# A minibinder against a Psychrobacter DUF3969 protein

The target is a DUF3969 domain-containing protein from Psychrobacter, possibly just one domain of it. Its site is mostly helical, with a hydrophobic centre bordered by polar residues and loops. The 90-residue binder meets it with two helices and adjoining loops. All structures and outcomes here come from computation, and none is measured.

Target sequence: MNSNDMIVSTFLIGIIRLLRLGEISIDQAHFLIFCPGALSRIEENNDLKGLAPIITQALELEDILSILGIEKYQQELTQLEQILVKRLTFDGHEFL

Starting binder: MSEEKREKMIETIADVFADFLKKAPVEKAKEMIEKTHDILESIIPFGDKEFLEFVLSVVEYLLNNRDLPEEVREALEELKERIEEMIEEL

Structure prediction before any mutation:
């Protein structure tokens, strides 16, 4: 995994943790990074395009919260964080 | 956003980066630090000043509150100086 992917993955883990803790709103996260513009920039970057499925899944977070409720929303946030943590790899070292 | 919420946001982001930077080989950690500003700016629709101030706050938190290898700390100091220059040019 390249350094650019590691940086964005680490940042996304931080964003997800903030959401799980209720420290930022889902609207703030959608404005910041879970948006079509950021997805497009990620898809166009060969170093980052592996993150596109994660951002695509995250685009649904507000709908999950509003339609399916807080329990399902928190479950989705936990799943996204686990996916991000597991993908972080460097030279055989442990993930976060 | 309240000052307390901003500080929590900085702390949470910084702690994730610190955990990663402690475990990574030093050369990878240095590369990551050197590239952080440019790659995040490429995907985030912030205005330059607000984003730069946030990144600066995260870097300052890391330098003041976490034990990191000396070479990693040196790279963070260089990033801090670069960000401060960018802010002054705005």
């Amino acid at each position: 995994m390249n350094s650019n992917d590691m940086i964005v993955s680490t940042f996304l883990i931080g964003i997800i943790r903030l959401l799980r803790l209720g420290e930022i709103s889902i609207d703030q996260a959608h404005f910041l990074i879970f948006c079509p513009g950021a997805l497009s920039r990620i898809e166009e970057n060969n170093d980052l395009k592996g993150l596109a499925p994660i951002i695509t899944q995250a685009l649904e977070l507000e709908d999950i919260l509003s339609i399916l409720g807080i329990e399902k929303y928190q479950q989705e946030l936990t799943q996204l964080e686990q996916i991000l943590v597991k993908r972080l790899t460097f030279d055989g070292h442990e993930f976060l | 956003m309240s000052e307390e919420k901003r500080e929590k946001m900085i702390e949470t982001i910084a702690d994730v980066f610190a955990d990663f930077l402690k475990k990574a080989p030093v050369e990878k950690a240095k590369e990551m630090i050197e590239k952080t500003h440019d790659i995040l700016e490429s995907i985030i629709p912030f205005g330059d000043k607000e984003f730069l101030e946030f990144v600066l706050s995260v870097v300052e938190y890391l330098l003041n509150n976490r034990d990191l290898p000396e070479e990693v700390r040196e790279a963070l100091e260089e990033l801090k100086e670069r960000i401060e220059e960018m802010i002054e040019e705005l």

Changes are always to the binder, and target residues are labelled as such.

## Helix 2 and the face of helix 1

The first mutant changes K to Q at position 28 and I to V at position 43, both in helix 2. K28 packs on target M6, while I43 contacts target V8, I33, R41 and I42. This sequence is predicted to bind more tightly and becomes the best design so far. Q28 adds a hydrogen bond to target S3 and packing on target F90, and V43 keeps target I33 and I42. The smaller valine may let the following loop settle closer, though either change could be responsible.

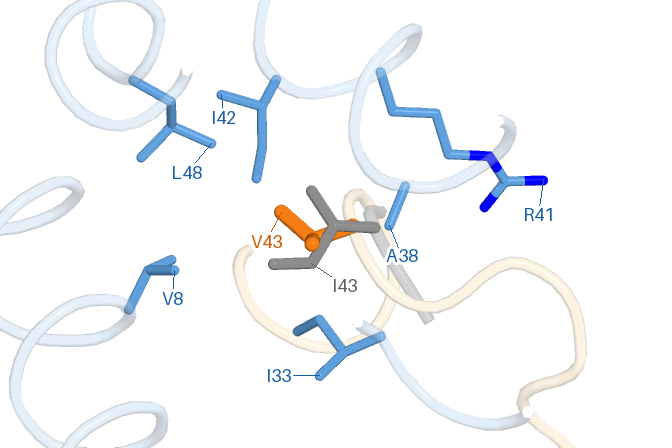
I to V at position 43 near target I33 and I42, with the old side chain gray, the new one orange and target residues blue. Each close-up shows one of several predicted models, with close polar atoms joined by dashes; some don't hold up in repeat predictions, and the text doesn't count them.

Next come V to E at position 16 and F to L at position 20, in helix 1. V16 lies against target T10, I13 and R17, and F20 against target M6, L88 and F95. The predicted outcome for engagement is a large loss. E16 forms a salt bridge with target R17, and L20 shifts to target M6, T10 and F90. The salt bridge apparently cannot offset a partly buried charge or lost packing on the target's tail.

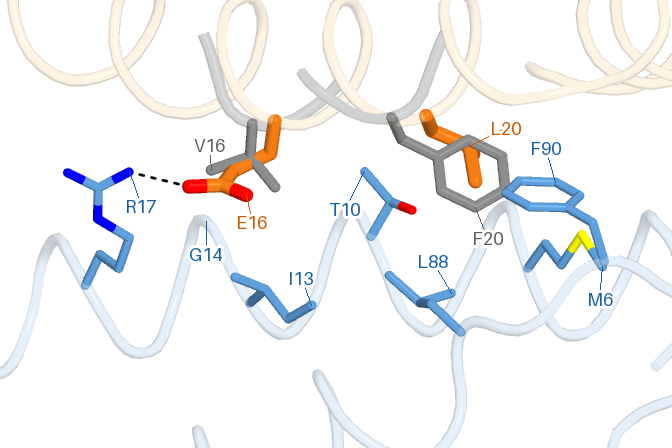
V to E at position 16 and F to L at position 20, near target T10, R17 and L88.

V to A at position 16 is paired with S to E at position 42, where the serine makes a backbone hydrogen bond to target R41. Predicted affinity stands far below that of the best design so far. E42 hydrogen-bonds to target N45, but A16 only grazes the target, probably leaving a gap.

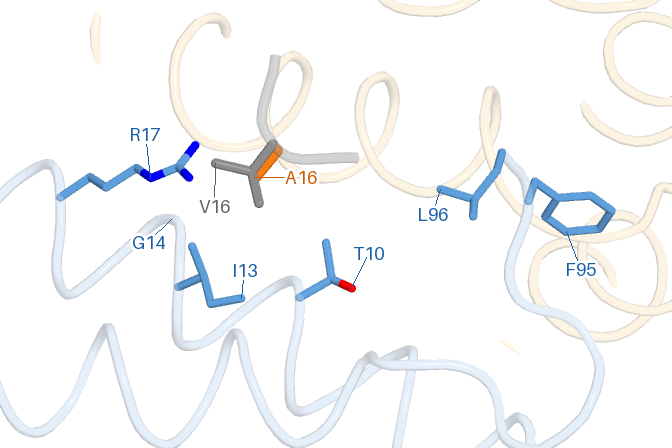
V to A at position 16, facing target T10, I13 and R17.

F to I at position 20 comes with P to I at position 45, a loop residue resting on target C35, G37 and A38. This sequence is predicted to bind far more loosely, with no reliable pose. Isoleucine may lack the reach needed at 20, or the loop may miss proline's rigidity.

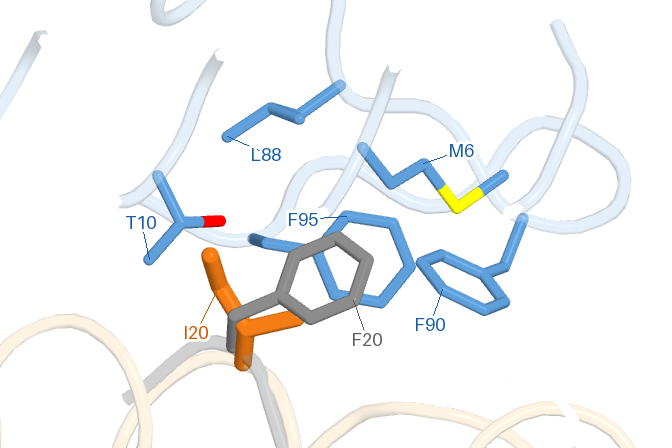
F to I at position 20, near target M6, L88 and F95.

T to S at position 12, which packs on target L18, joins V to A at position 16 and S to E at position 42. The computed outcome is a large loss. The latter pair alone still gave a pose, but now none is dependable, suggesting that threonine's methyl group helps seat helix 1.

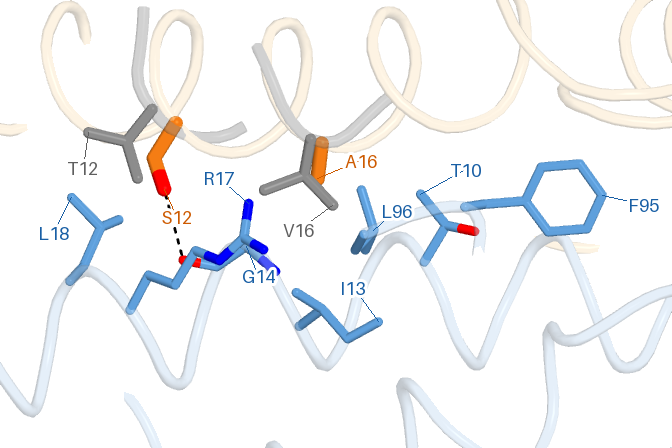
T to S at position 12 and V to A at position 16, near target R17 and L18.

Another mutant combines T to S at position 12, I to V at position 13 and V to A at position 16. Binder I13 covers target F11, G14 and L18. Expected affinity falls far below that of the best design so far, again without a trustworthy pose. Shrinking these neighbours together probably hollows out the helix face.

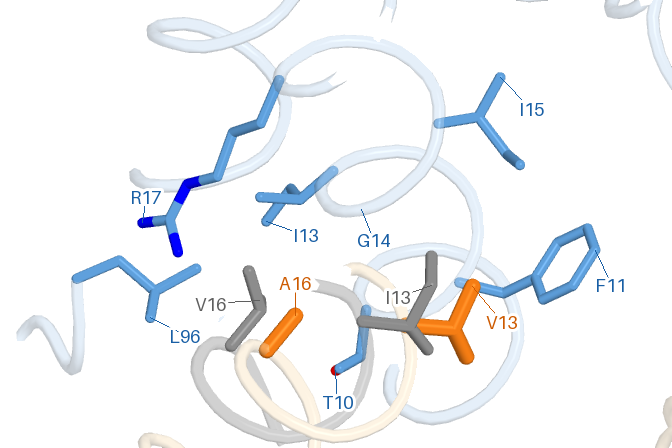
I to V at position 13 and V to A at position 16, opposite target F11, G14 and R17.

## The rim and the length of helix 2

M to Q at position 1 accompanies K to L at position 35. M1 only brushes target Q28, and K35 skims target S3, N4 and I7. Binding is predicted to be about as tight as before, and neither change is kept. Q1 has no lasting contact and L35 stays marginal, so both seem peripheral.

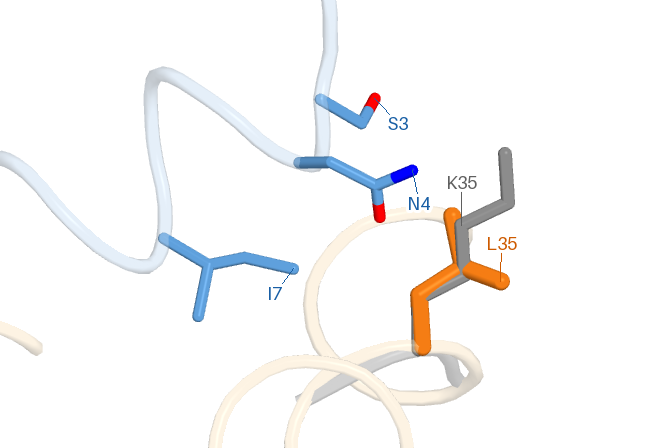
K to L at position 35, beside target S3, N4 and I7.

Q to K at position 28 gives up the side chain that hydrogen-bonds to target S3, and V to G at position 43 removes the one packing on target I33 and I42. The modelled outcome is a large loss, with no reliable pose. The starting design docks with K28, so glycine, which offers no packing and destabilizes helices, is the likelier cause.

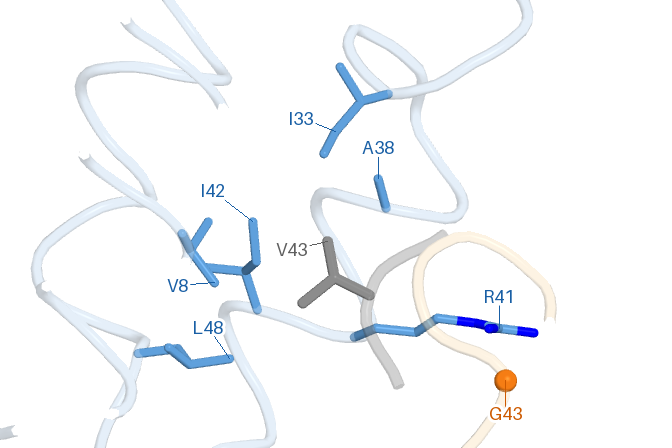
V to G at position 43, laid onto the earlier design's pose near target I33 and I42.

The next changes are L to N at position 40 and I to V at position 44. L40 packs on target I7 and F11, and I44 on target F11 and L32. Predicted affinity drops far below that of the best design so far, and the placement is uncertain. A polar amide and a shorter side chain probably cover target F11 poorly.

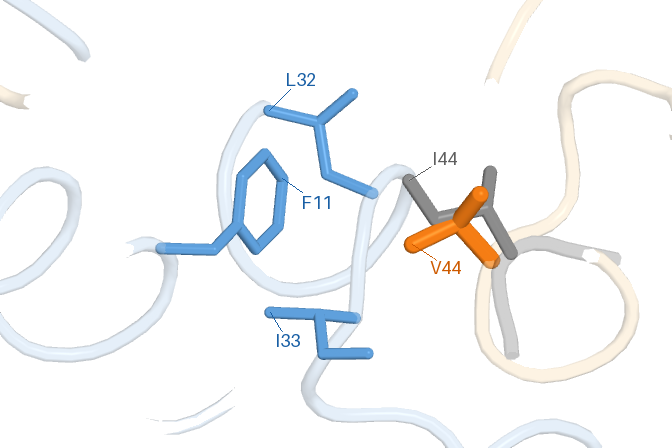
I to V at position 44, near target F11, L32 and I33.

## The loops and neighbouring helix contacts

D to M at position 19, A to M at position 24 and P to W at position 45 arrive together. D19 touches target L96, A24 has no stable partner, and P45 sits on target C35, G37 and A38. This sequence is predicted to bind far more loosely. Both methionines make only glancing contact, and W45 moves to target A38 and R41. Tryptophan may be too bulky for proline's seat.

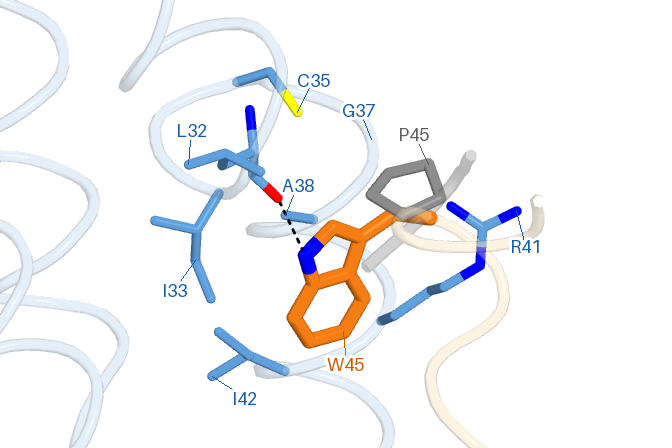
P to W at position 45, near target C35, A38 and R41.

M to R at position 32 and L to M at position 40 alter residues that share target I7 and also touch target T10 and F11, respectively. The predicted outcome is a large loss, with no convincing pose. Arginine's charge on a hydrophobic surface is the main suspect, though it is not isolated.

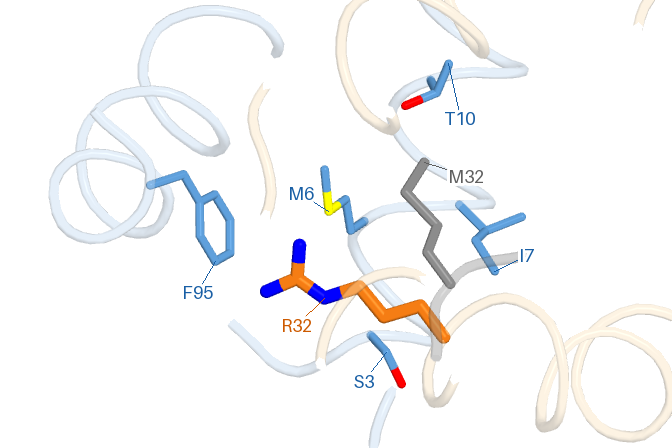
M to R at position 32, near target M6, I7 and T10.

E to T at position 31, which hydrogen-bonds to target S3, is tried with P to D at position 45, on the patch around target G37. Computed affinity stands below that of the best design so far. T31 scarcely reaches target S3, and D45 trades packing for a backbone hydrogen bond with target L32, apparently a poor exchange.

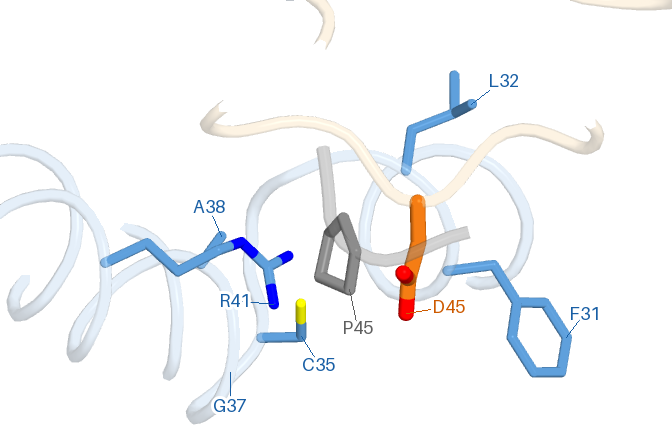
P to D at position 45, near target L32, C35 and G37.

T to S at position 12 and I to V at position 13, both touching target L18, return with V16 intact. The sequence is predicted to bind far more loosely. S12 hydrogen-bonds to the backbone of target G14, but V13 retains only target F11, and binder F17 loses that residue. Thinner central packing probably outweighs the new bond.

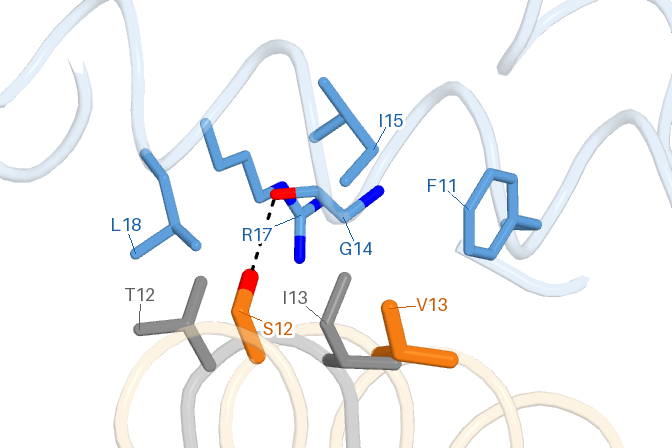
T to S at position 12 and I to V at position 13, near target F11, G14 and L18.

E to L at position 31 replaces a hydrogen-bond partner of target S3, while V to A at position 43 trims the contact with target I33 and I42. The expected outcome is a large loss, and no pose is dependable. Leucine's side chain cannot hydrogen-bond, and alanine, like glycine, may be too small at 43.

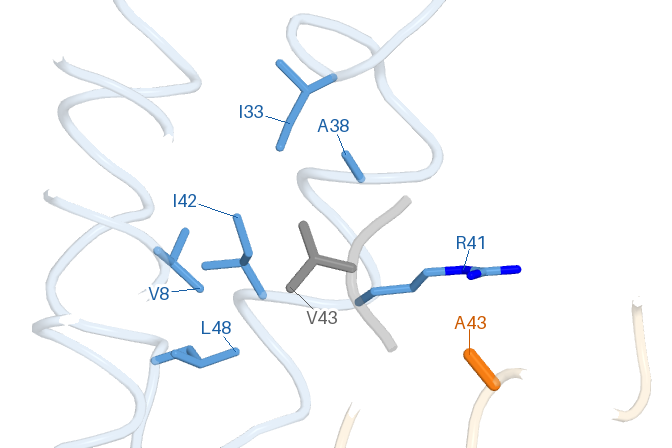
V to A at position 43, laid onto the earlier design's pose beside target V8, I33 and I42.

## Edges and packing of both helices

K to Q at position 5 joins E to V at position 41 and S to E at position 42. K5 grazes target E23, E41 grazes target R41, and S42 makes a backbone hydrogen bond to that arginine. Predicted affinity rises above that of the best design so far, and all three changes carry forward. Q5 hydrogen-bonds to target Q28 and the backbone of target E23, E42 adds a bond to target N45, and V41 remains marginal. These polar links plausibly secure the edges, and the earlier losses with E42 now point more toward A16.

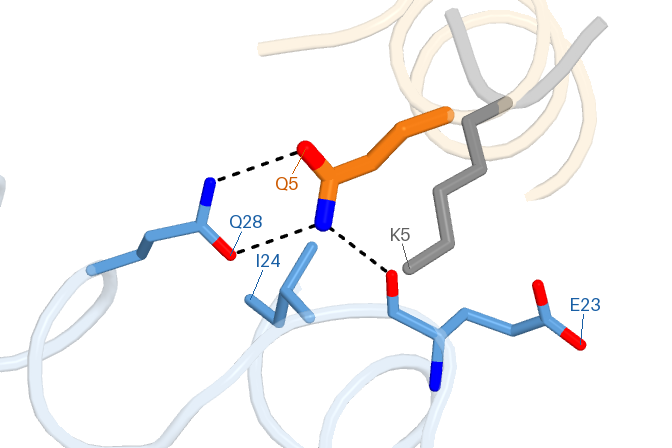
K to Q at position 5, near target E23, I24 and Q28.

T to S at position 12, over target L18, comes with P to L at position 45 and F to V at position 46. P45 spans target C35, G37, A38 and R41, and F46 packs on target F31. This sequence is predicted to bind more loosely. S12 again bonds to target G14, but L45 keeps only target R41 and V46 loses steady contact, so weaker loop packing probably contributes.

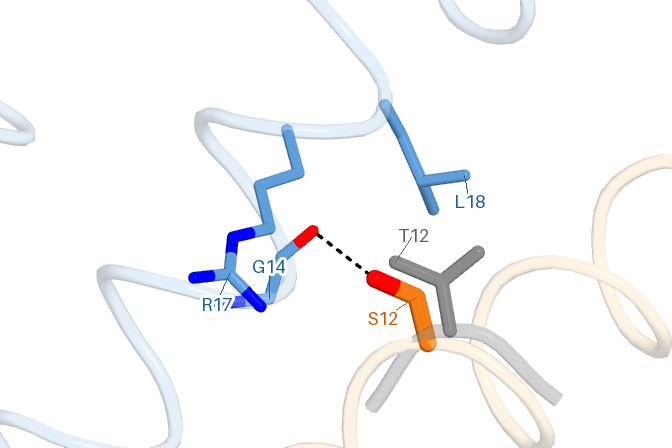
T to S at position 12, near target G14, R17 and L18.

F to M at position 20 is paired with T to A at position 36. F20 now packs only on target L88, and T36 on target I7. The predicted outcome is an improvement, and both changes are kept. M20 reaches target L88 and F95, while A36 still touches target I7. Unbranched methionine may fit the target's tail better than leucine or isoleucine, or alanine may steady helix 2.

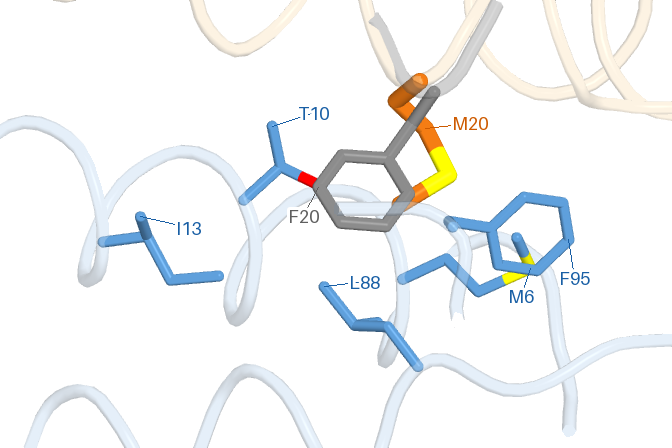
F to M at position 20, near target L88 and F95.

## The interface as a whole

This last mutant is the best overall, predicted to bind far better than the start, with a confidently modelled interface. It carries Q5, M20, Q28, A36, V41, E42 and V43.

Final binder: MSEEQREKMIETIADVFADMLKKAPVEQAKEMIEKAHDILVEVIPFGDKEFLEFVLSVVEYLLNNRDLPEEVREALEELKERIEEMIEEL

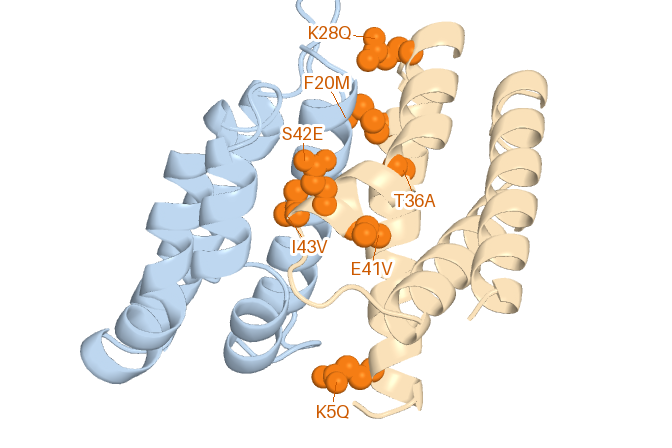
The final complex, with the target pale blue, the binder pale orange and side chains that differ from the start as orange spheres.

Because changes came in groups, single-position preferences are inferences. The predictions favor full hydrophobic coverage of target I7, T10, F11, G14 and L18, supplied by binder T12, I13, V16, F17, M32, L40 and I44. They also favor a long, flexible nonpolar residue at 20, a small one at 36, valine at 43, and proline and phenylalanine at 45 and 46.

At the rim, they favor hydrogen-bonding side chains: binder Q5 toward target E23 and Q28, binder Q28 and E31 toward target S3, and binder E42 toward target N45. They disfavor shrinking positions 12, 13 and 16, going smaller than valine at 43, replacing P45, and putting charged or polar groups at 16, 32 or 40.